A tryptophan on a strand of the Mov34/MPN/PAD-1 family protein from Kordiimonas marks the site studied here. Near it lie an isoleucine-bearing helix and loops that mix glutamates with small hydrophobic residues.

Target: MARVTIASGLIERLEEHARLWLPKEGCGLLLGNLRGPVTEVVDIAFSGNVTAQDPRKTFEIDPSLIIRLQKEARAGGLQIVGVWHSHPSGVAEPSETDKARSEVAGWVWIITGIQADICTTNAFLVSENDPHSFLPLSDI

Starting nanobody: QVQLQESGGGLVQAGGSLRLSCAASGNISVRNFMGWYRQAPGKEREFVAAILSGGSTYYADSVKGRFTISRDNAKNTVYLQMNSLKPEDTAVYYCASGYFLYWGQGTQVTVSS

Predicted starting complex, target first:
């Protein structure tokens, strides 16, 4: 894969955070830079899961985090380049709900499946042509 | 192309009410995260209200109790009901989606004393 880079140690931080949130989904916003066709994922801003629905099966990013990060990006900070969340089911793939909720073309989604102390983490690029279509990334 | 279209702004006396509408089109669904920002001349954009996918609502302290965000999924439209308006509410109001990455063109609200 040549379109996305992920900073060293980030996956370990994501998987550790997923464990802390069990049995609920953990979530956060991926921060980074756009370098031509390459998205550099540099950091994660973890969010509380503020869903009013079952948090074991869905997530919602805290709006106060979104507001702060967007202000920081306009002031020259890292950009929001995607989203991370965990699946306590163990399945590290976007659910139908994830696909339906995706609206930002070109974002990176990182999904950590966690079950019985085993983590699997996969990354996906949201298609430029269809924001509900996820292209798996093999090199993370 | 404009995928978010605000309407309903205008001139109103202090203490009055207005209802703003935001019609979404294209790939934007108001069932997802939606919000309102405003910007007065010479000032930074200010968060006003958000409605989350699950239906929970959030408001800036300056508008709590006076403004209500809502949506109509069948019409793919988000609303901002603004009551007890004050001159300080004068601004261009913007509808936003995509975790506030996509913005409409805005609608002017002017509150006279």
């Amino acid at each position: 894969m040549a379109r996305v880079t992920i900073a060293s140690g980030l996956i370990e931080r994501l998987e550790e955070h997923a464990r802390l949130w069990l049995p609920k989904e953990g979530c956060g916003l991926l921060l980074g830079n756009l370098r031509g066709p390459v998205t550099e994922v540099v950091d994660i801003a973890f969010s509380g899961n503020v869903t009013a629905q079952d948090p074991r099966k869905t997530f919602e990013i805290d709006p106060s985090l979104i507001i702060r990060l967007q202000k920081e990006a306009r002031a020259g900070g890292l950009q929001i380049v995607g989203v991370w969340h965990s699946h306590p089911s163990g399945v590290a793939e976007p659910s139908e709900t994830d696909k339906a909720r995706s609206e930002v073309a070109g974002w990176v989604w990182i999904i950590t499946g966690i079950q019985a102390d085993i983590c699997t983490t996969n990354a996906f690029l949201v298609s430029e042509n269809d924001p509900h279509s996820f292209l798996p990334l093999s090199d993370i | 192309q404009v995928q978010l279209q605000e309407s309903g702004g205008g001139l109103v006396q202090a203490g009055g009410s207005l209802r703003l509408s935001c019609a979404a089109s294209g790939n934007i669904s108001v069932r997802n995260f939606m919000g309102w920002y405003r910007q007065a001349p010479g000032k930074e954009r200010e968060f006003v209200a958000a409605i989350l996918s699950g239906g929970s609502t959030y408001y800036a302290d300056s508008v709590k109790g006076r403004f209500t965000i809502s949506r109509d999924n069948a019409k793919n439209t988000v609303y901002l009901q603004m009551n007890s308006l004050k001159p300080e509410d004068t601004a261009v109001y913007y509808c936003a989606s995509g975790y506030f990455l996509y913005w409409g063109q805005g609608t002017q609200v002017t509150v006279s004393s």

All structures and effects of mutations described here were predicted by computer, and none was measured. Numbering is sequential along each chain, not an antibody scheme. Each variant was compared with its parent, the best nanobody up to that point.

## S53N/G98N

Ser53 in CDR2 hydrogen-bonded to target Glu60 through a backbone contact, while Gly98 in CDR3 grazed target Glu103 and Val104. Predicted affinity was far lower, and no reliable pose emerged. Both mutations added bulk, perhaps where there was little room.

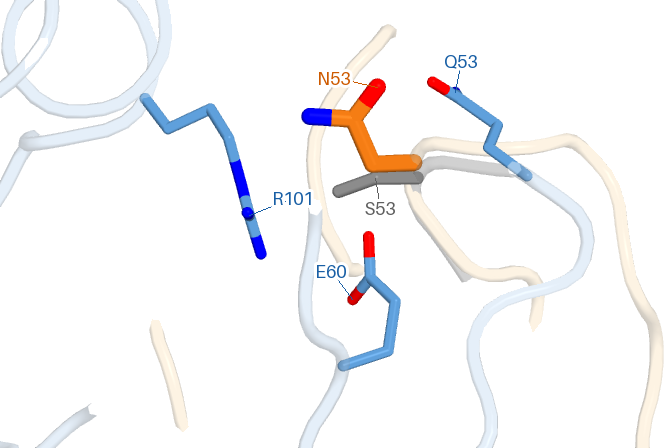
S53N near target Gln53, Glu60 and Arg101, with the old side chain gray, the new one orange and target residues blue. Each close-up shows one of several predicted models, with close polar atoms joined by dashes; the description keeps to bonds found in a majority of the models.

## S29R/G98K

Ser29 in CDR1 made a backbone hydrogen bond with target Glu103, which Gly98 also brushed. The modelled interaction got much weaker, with no convincing placement. Positive charges might seem to suit a glutamate, but these long side chains may not have fitted.

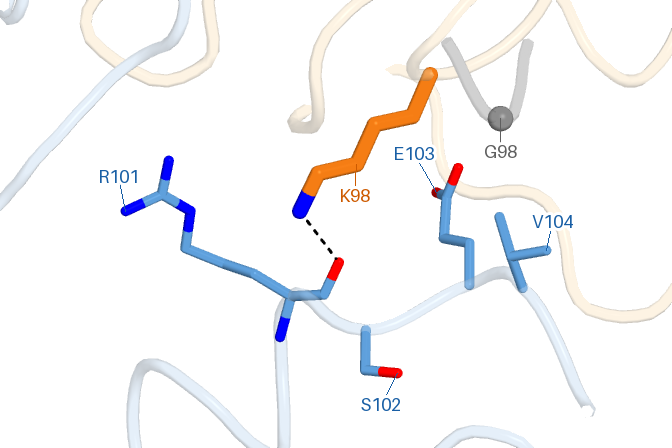
G98K beside target Arg101, Ser102, Glu103 and Val104.

## S53R/Y102Q

Ser53 bonded to target Glu60, and Tyr102 in CDR3 lay against target Val104 while hydrogen-bonding to the Glu103 backbone. The pair was predicted to weaken binding greatly and left the pose uncertain. Crowding by arginine or loss of the ring could explain this.

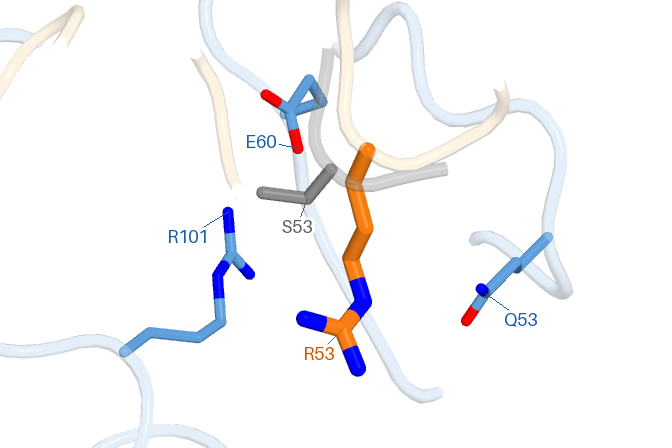
S53R with target Gln53, Glu60 and Arg101.

## F33N/F100S

Both phenylalanines rested on the target helix, Phe33 of CDR1 on Pro63 and Ile66, and Phe100 of CDR3 on Ile66 and Ile67. Predicted affinity fell sharply, and no dependable complex formed. Small polar side chains probably could not cover this greasy surface.

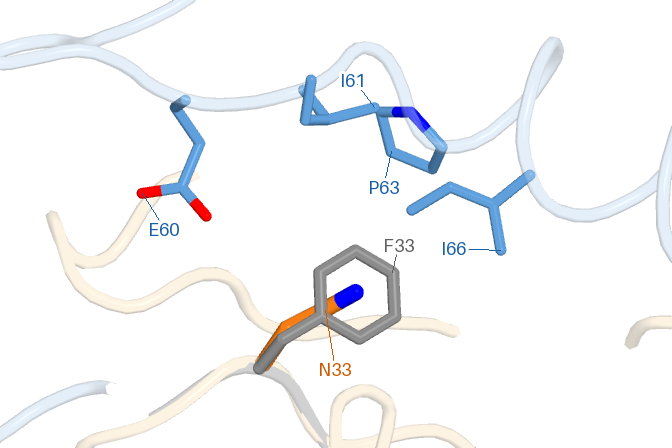
F33N, overlaid on the parent's pose, with target Glu60, Ile61, Pro63 and Ile66.

## I28M/F100Y

Ile28 in CDR1 only skimmed target Glu103, whereas Phe100 sat on the helix isoleucines. These mutations were expected to hurt badly, and the nanobody found no clear pose. Burying a hydroxyl against isoleucines could be costly, although methionine may have contributed.

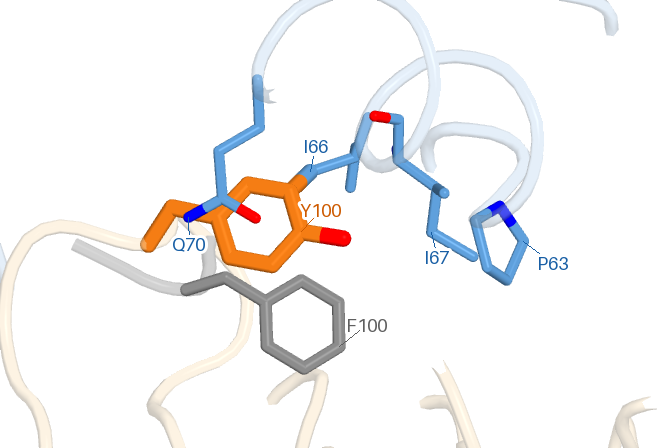
F100Y against target Pro63, Ile66, Ile67 and Gln70.

## I28H/L101Q

Ile28 had little hold on target Glu103, and Leu101 in CDR3 leaned on target Val104 and Trp107. The modelled interaction got stronger, and this variant became the parent.

His28 packed against Glu103 and hydrogen-bonded to its side chain and backbone, a plausible source of the gain. Gln101 kept leucine's partners. Elsewhere, nanobody Asn27 gained a backbone bond with target His132, Phe100 replaced Tyr99 in bonding to target Gln70, and framework Glu44 lost its salt bridge to target Lys71.

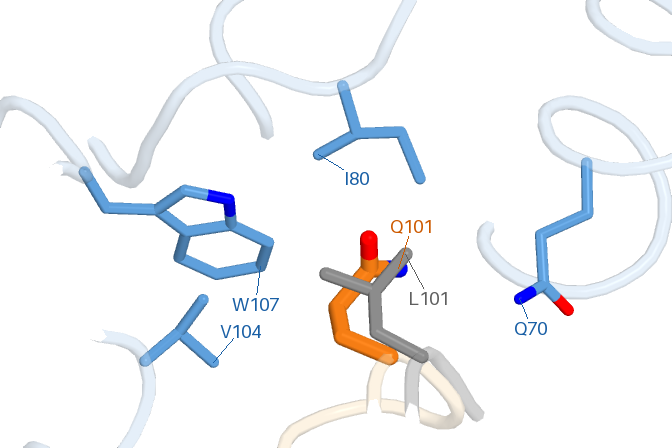
L101Q among target Gln70, Ile80, Val104 and Trp107.

## N27I/Y99H

Asn27 in CDR1 touched target Pro131 and bonded to His132, while Tyr99 in CDR3 nestled among target Ile61, Ile66 and Trp107. Predicted affinity was much lower, without a trustworthy pose. The smaller, more polar histidine may have filled that hydrophobic hollow poorly, but its effect was not isolated.

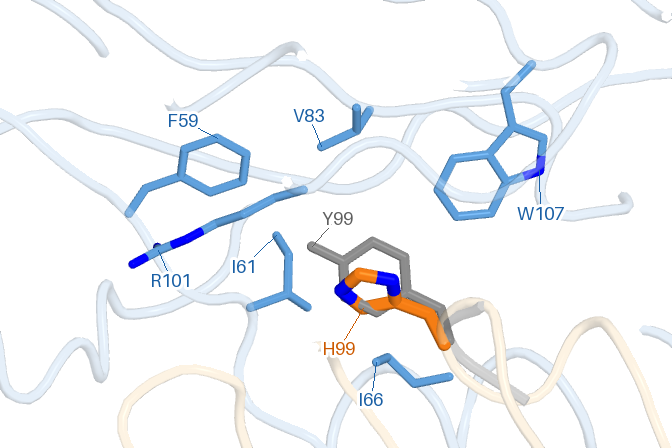
Y99H amid target Phe59, Ile61, Ile66, Val83, Arg101 and Trp107.

## F33W/Y58M

Phe33 covered target Pro63 and Ile66, and Tyr58 in CDR2 also met Pro63. The variant was predicted to weaken binding. Trp33 kept the same partners, and Met58 touched target Pro63 and Ser64. Although Tyr99 regained its bond to target Gln70, His28 lost its bond to the Glu103 side chain and nanobody Asn32 its bond to the target Ala100 backbone. The larger ring may have nudged CDR1.

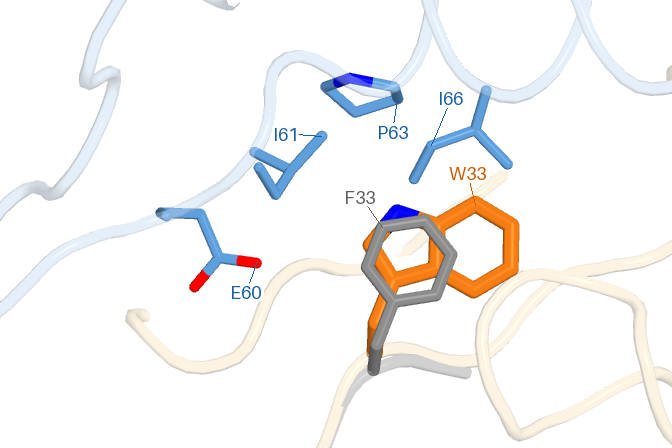
F33W beside target Glu60, Ile61, Pro63 and Ile66.

## N27Y/F100Q

Asn27 lay by target Pro131 and His132, and Phe100 packed against target Ile66 with a backbone bond to Gln70. The modelled interaction weakened greatly, and no pose was credible. Glutamine probably suited the hydrophobic helix poorly, though tyrosine could also have disturbed CDR1.

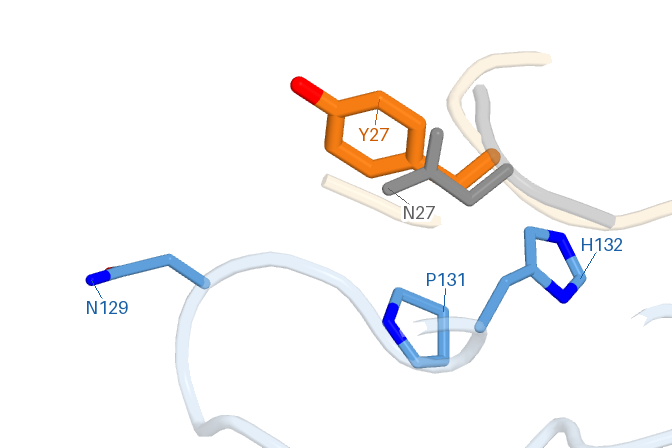
N27Y near target Asn129, Pro131 and His132.

## F33Y/L52F

Phe33 contacted target Pro63 and Ile66, while Leu52 in CDR2 rested on target Glu60 and Pro63. Predicted affinity was essentially unchanged, so the parent stayed. Tyr33 additionally reached Glu60 and hydrogen-bonded to the target Ile61 backbone, and Phe52 extended to target Val50. These gains were perhaps offset as nanobody residues 27 to 29 lost backbone bonds with target His132 and Glu103.

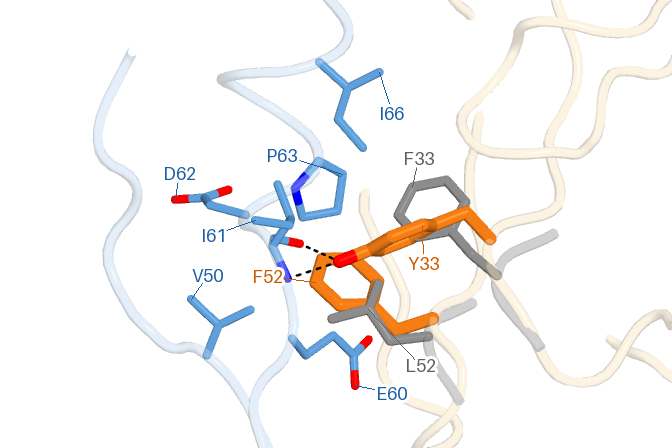
F33Y/L52F with target Val50, Glu60, Ile61, Asp62, Pro63 and Ile66.

## F33L/L52Y

Phe33 and Leu52 again started from their shared contact with target Pro63. This combination was predicted to strengthen binding and was carried forward.

Tyr52 kept leucine's contacts and hydrogen-bonded to the target Ile61 backbone. Leu33 left the helix and, like Asn32, gained a backbone bond with target Glu103. Nanobody Ser56 bonded to target Glu60, and Tyr58 to the Val50 backbone. His28 lost its Glu103 bonds, and Asn27 its His132 bond. A smaller residue at 33 may have let the loops settle differently.

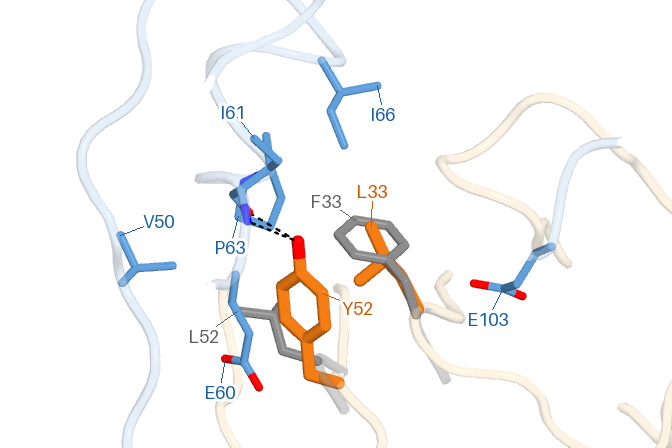
F33L/L52Y with target Val50, Glu60, Ile61, Pro63, Ile66 and Glu103.

## H28F/Y52L

His28 now rested on target Pro131, and Tyr52 held target Glu60, Pro63 and the Ile61 backbone. Predicted affinity rose, giving a new parent.

Phe28 packed against target Glu103, and Leu52 kept Glu60 and Pro63 but gave up the Ile61 bond. In CDR1, Asn27, Ser29 and Asn32 recovered bonds with target His132, Glu103 and Ala100, respectively, while the previous variant's new bonds from residues 32, 33 and 56 disappeared. The restored CDR1 arrangement may have outweighed these losses.

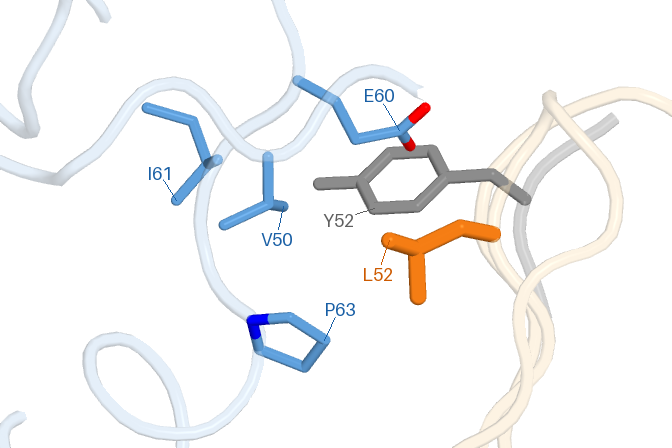
Y52L beside target Val50, Glu60, Ile61 and Pro63.

## F28P/L52Y

Phe28 lay on target Glu103, and Leu52 on target Glu60 and Pro63. The modelled interaction got weaker. Pro28 touched target Glu103, Pro131 and His132, and Tyr52 bonded to the Ile61 backbone again. CDR1 traded its recovered bonds for others with target Asn129 and Glu103. Since tyrosine had earlier appeared in an improved variant, proline's constraint on the loop is a plausible, unproven cause.

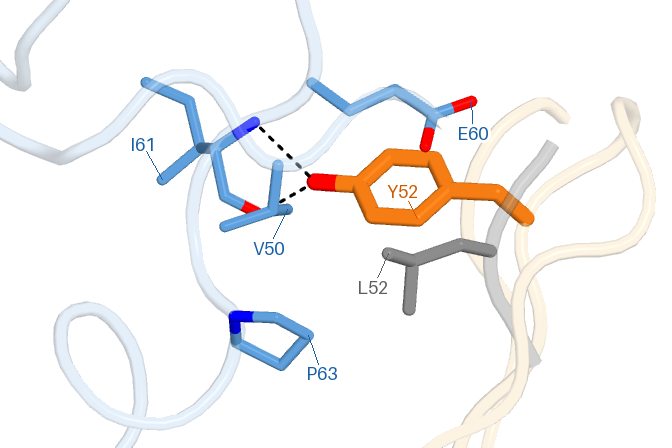
L52Y with target Val50, Glu60, Ile61 and Pro63.

## F100T/Y102I

Phe100 spanned target Pro63, Ile66 and Ile67 and bonded to Gln70, while Tyr102 covered target Val104 and bonded to the Ala105 backbone. The pair was expected to hurt severely, and the pose became unreliable. Shorter, branched side chains probably could not replace the broad rings.

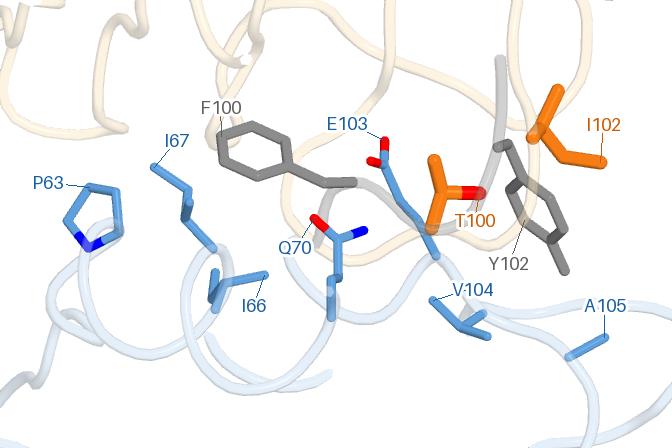
F100T/Y102I, overlaid on the parent's pose, with target Pro63, Ile66, Ile67, Gln70, Glu103, Val104 and Ala105.

## S29L/Y102G

Ser29 bonded to target Glu103, and Tyr102 held target Val104 and Ala105. Predicted affinity dropped steeply. Neither new residue kept a stable contact, and Asn27 and Asn32 lost their holds on target Pro131, His132 and Ala100. A new backbone bond between Gly98 and Glu103 apparently could not compensate.

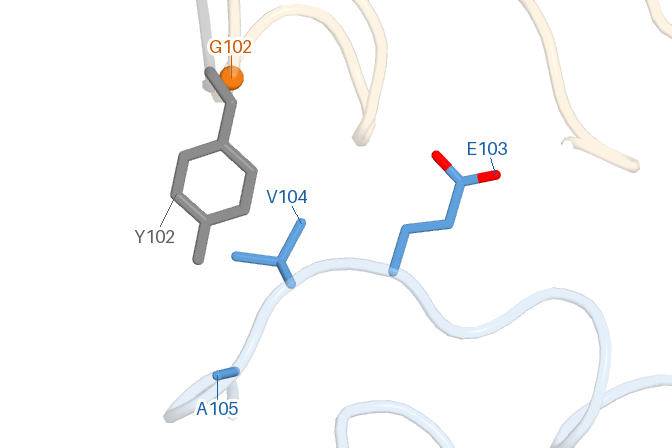
Y102G near target Glu103, Val104 and Ala105.

## What the target wants

The best design was the H28F/Y52L variant, which differed from the start by I28F/F33L/L101Q. Its modelled interface was confident and its predicted affinity far higher.

Final nanobody: QVQLQESGGGLVQAGGSLRLSCAASGNFSVRNLMGWYRQAPGKEREFVAAILSGGSTYYADSVKGRFTISRDNAKNTVYLQMNSLKPEDTAVYYCASGYFQYWGQGTQVTVSS

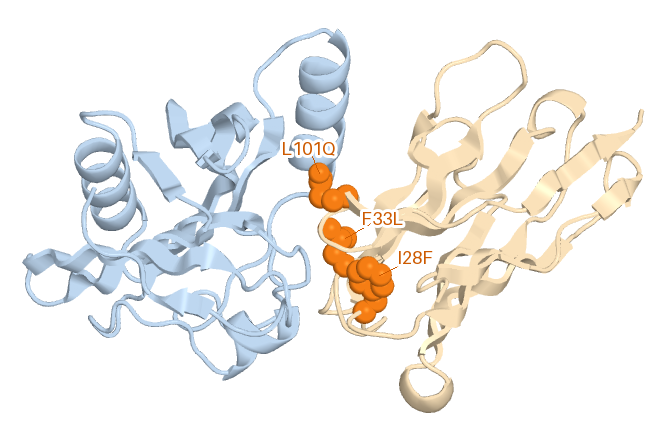
The final complex, with the target pale blue, the nanobody pale orange and side chains differing from the start as orange spheres.

Because mutations came in pairs, individual preferences remain inferences. The predictions favored an aromatic CDR3: Tyr99 against target Ile61, Ile66, Val83 and Trp107, Phe100 on the helix, and Tyr102 on Val104. Glutamine served at 101, beside target Trp107.

Around target Glu103 and His132, they favored a CDR1 that kept Asn27, Ser29 and Asn32 for hydrogen bonding, with phenylalanine at 28 and leucine at 33. Leu52, Ser53 and Tyr58 suited target Glu60 and Pro63, while framework Tyr37, Glu44 and Phe47 met target Gln70, Arg74 and Ile67, respectively.

The predictions argued against enlarging Ser29, Ser53 or Gly98, even with positive charges near the glutamates, against bulky hydrophobic residues at 27, and against replacing the CDR3 rings, even Phe100 with tyrosine.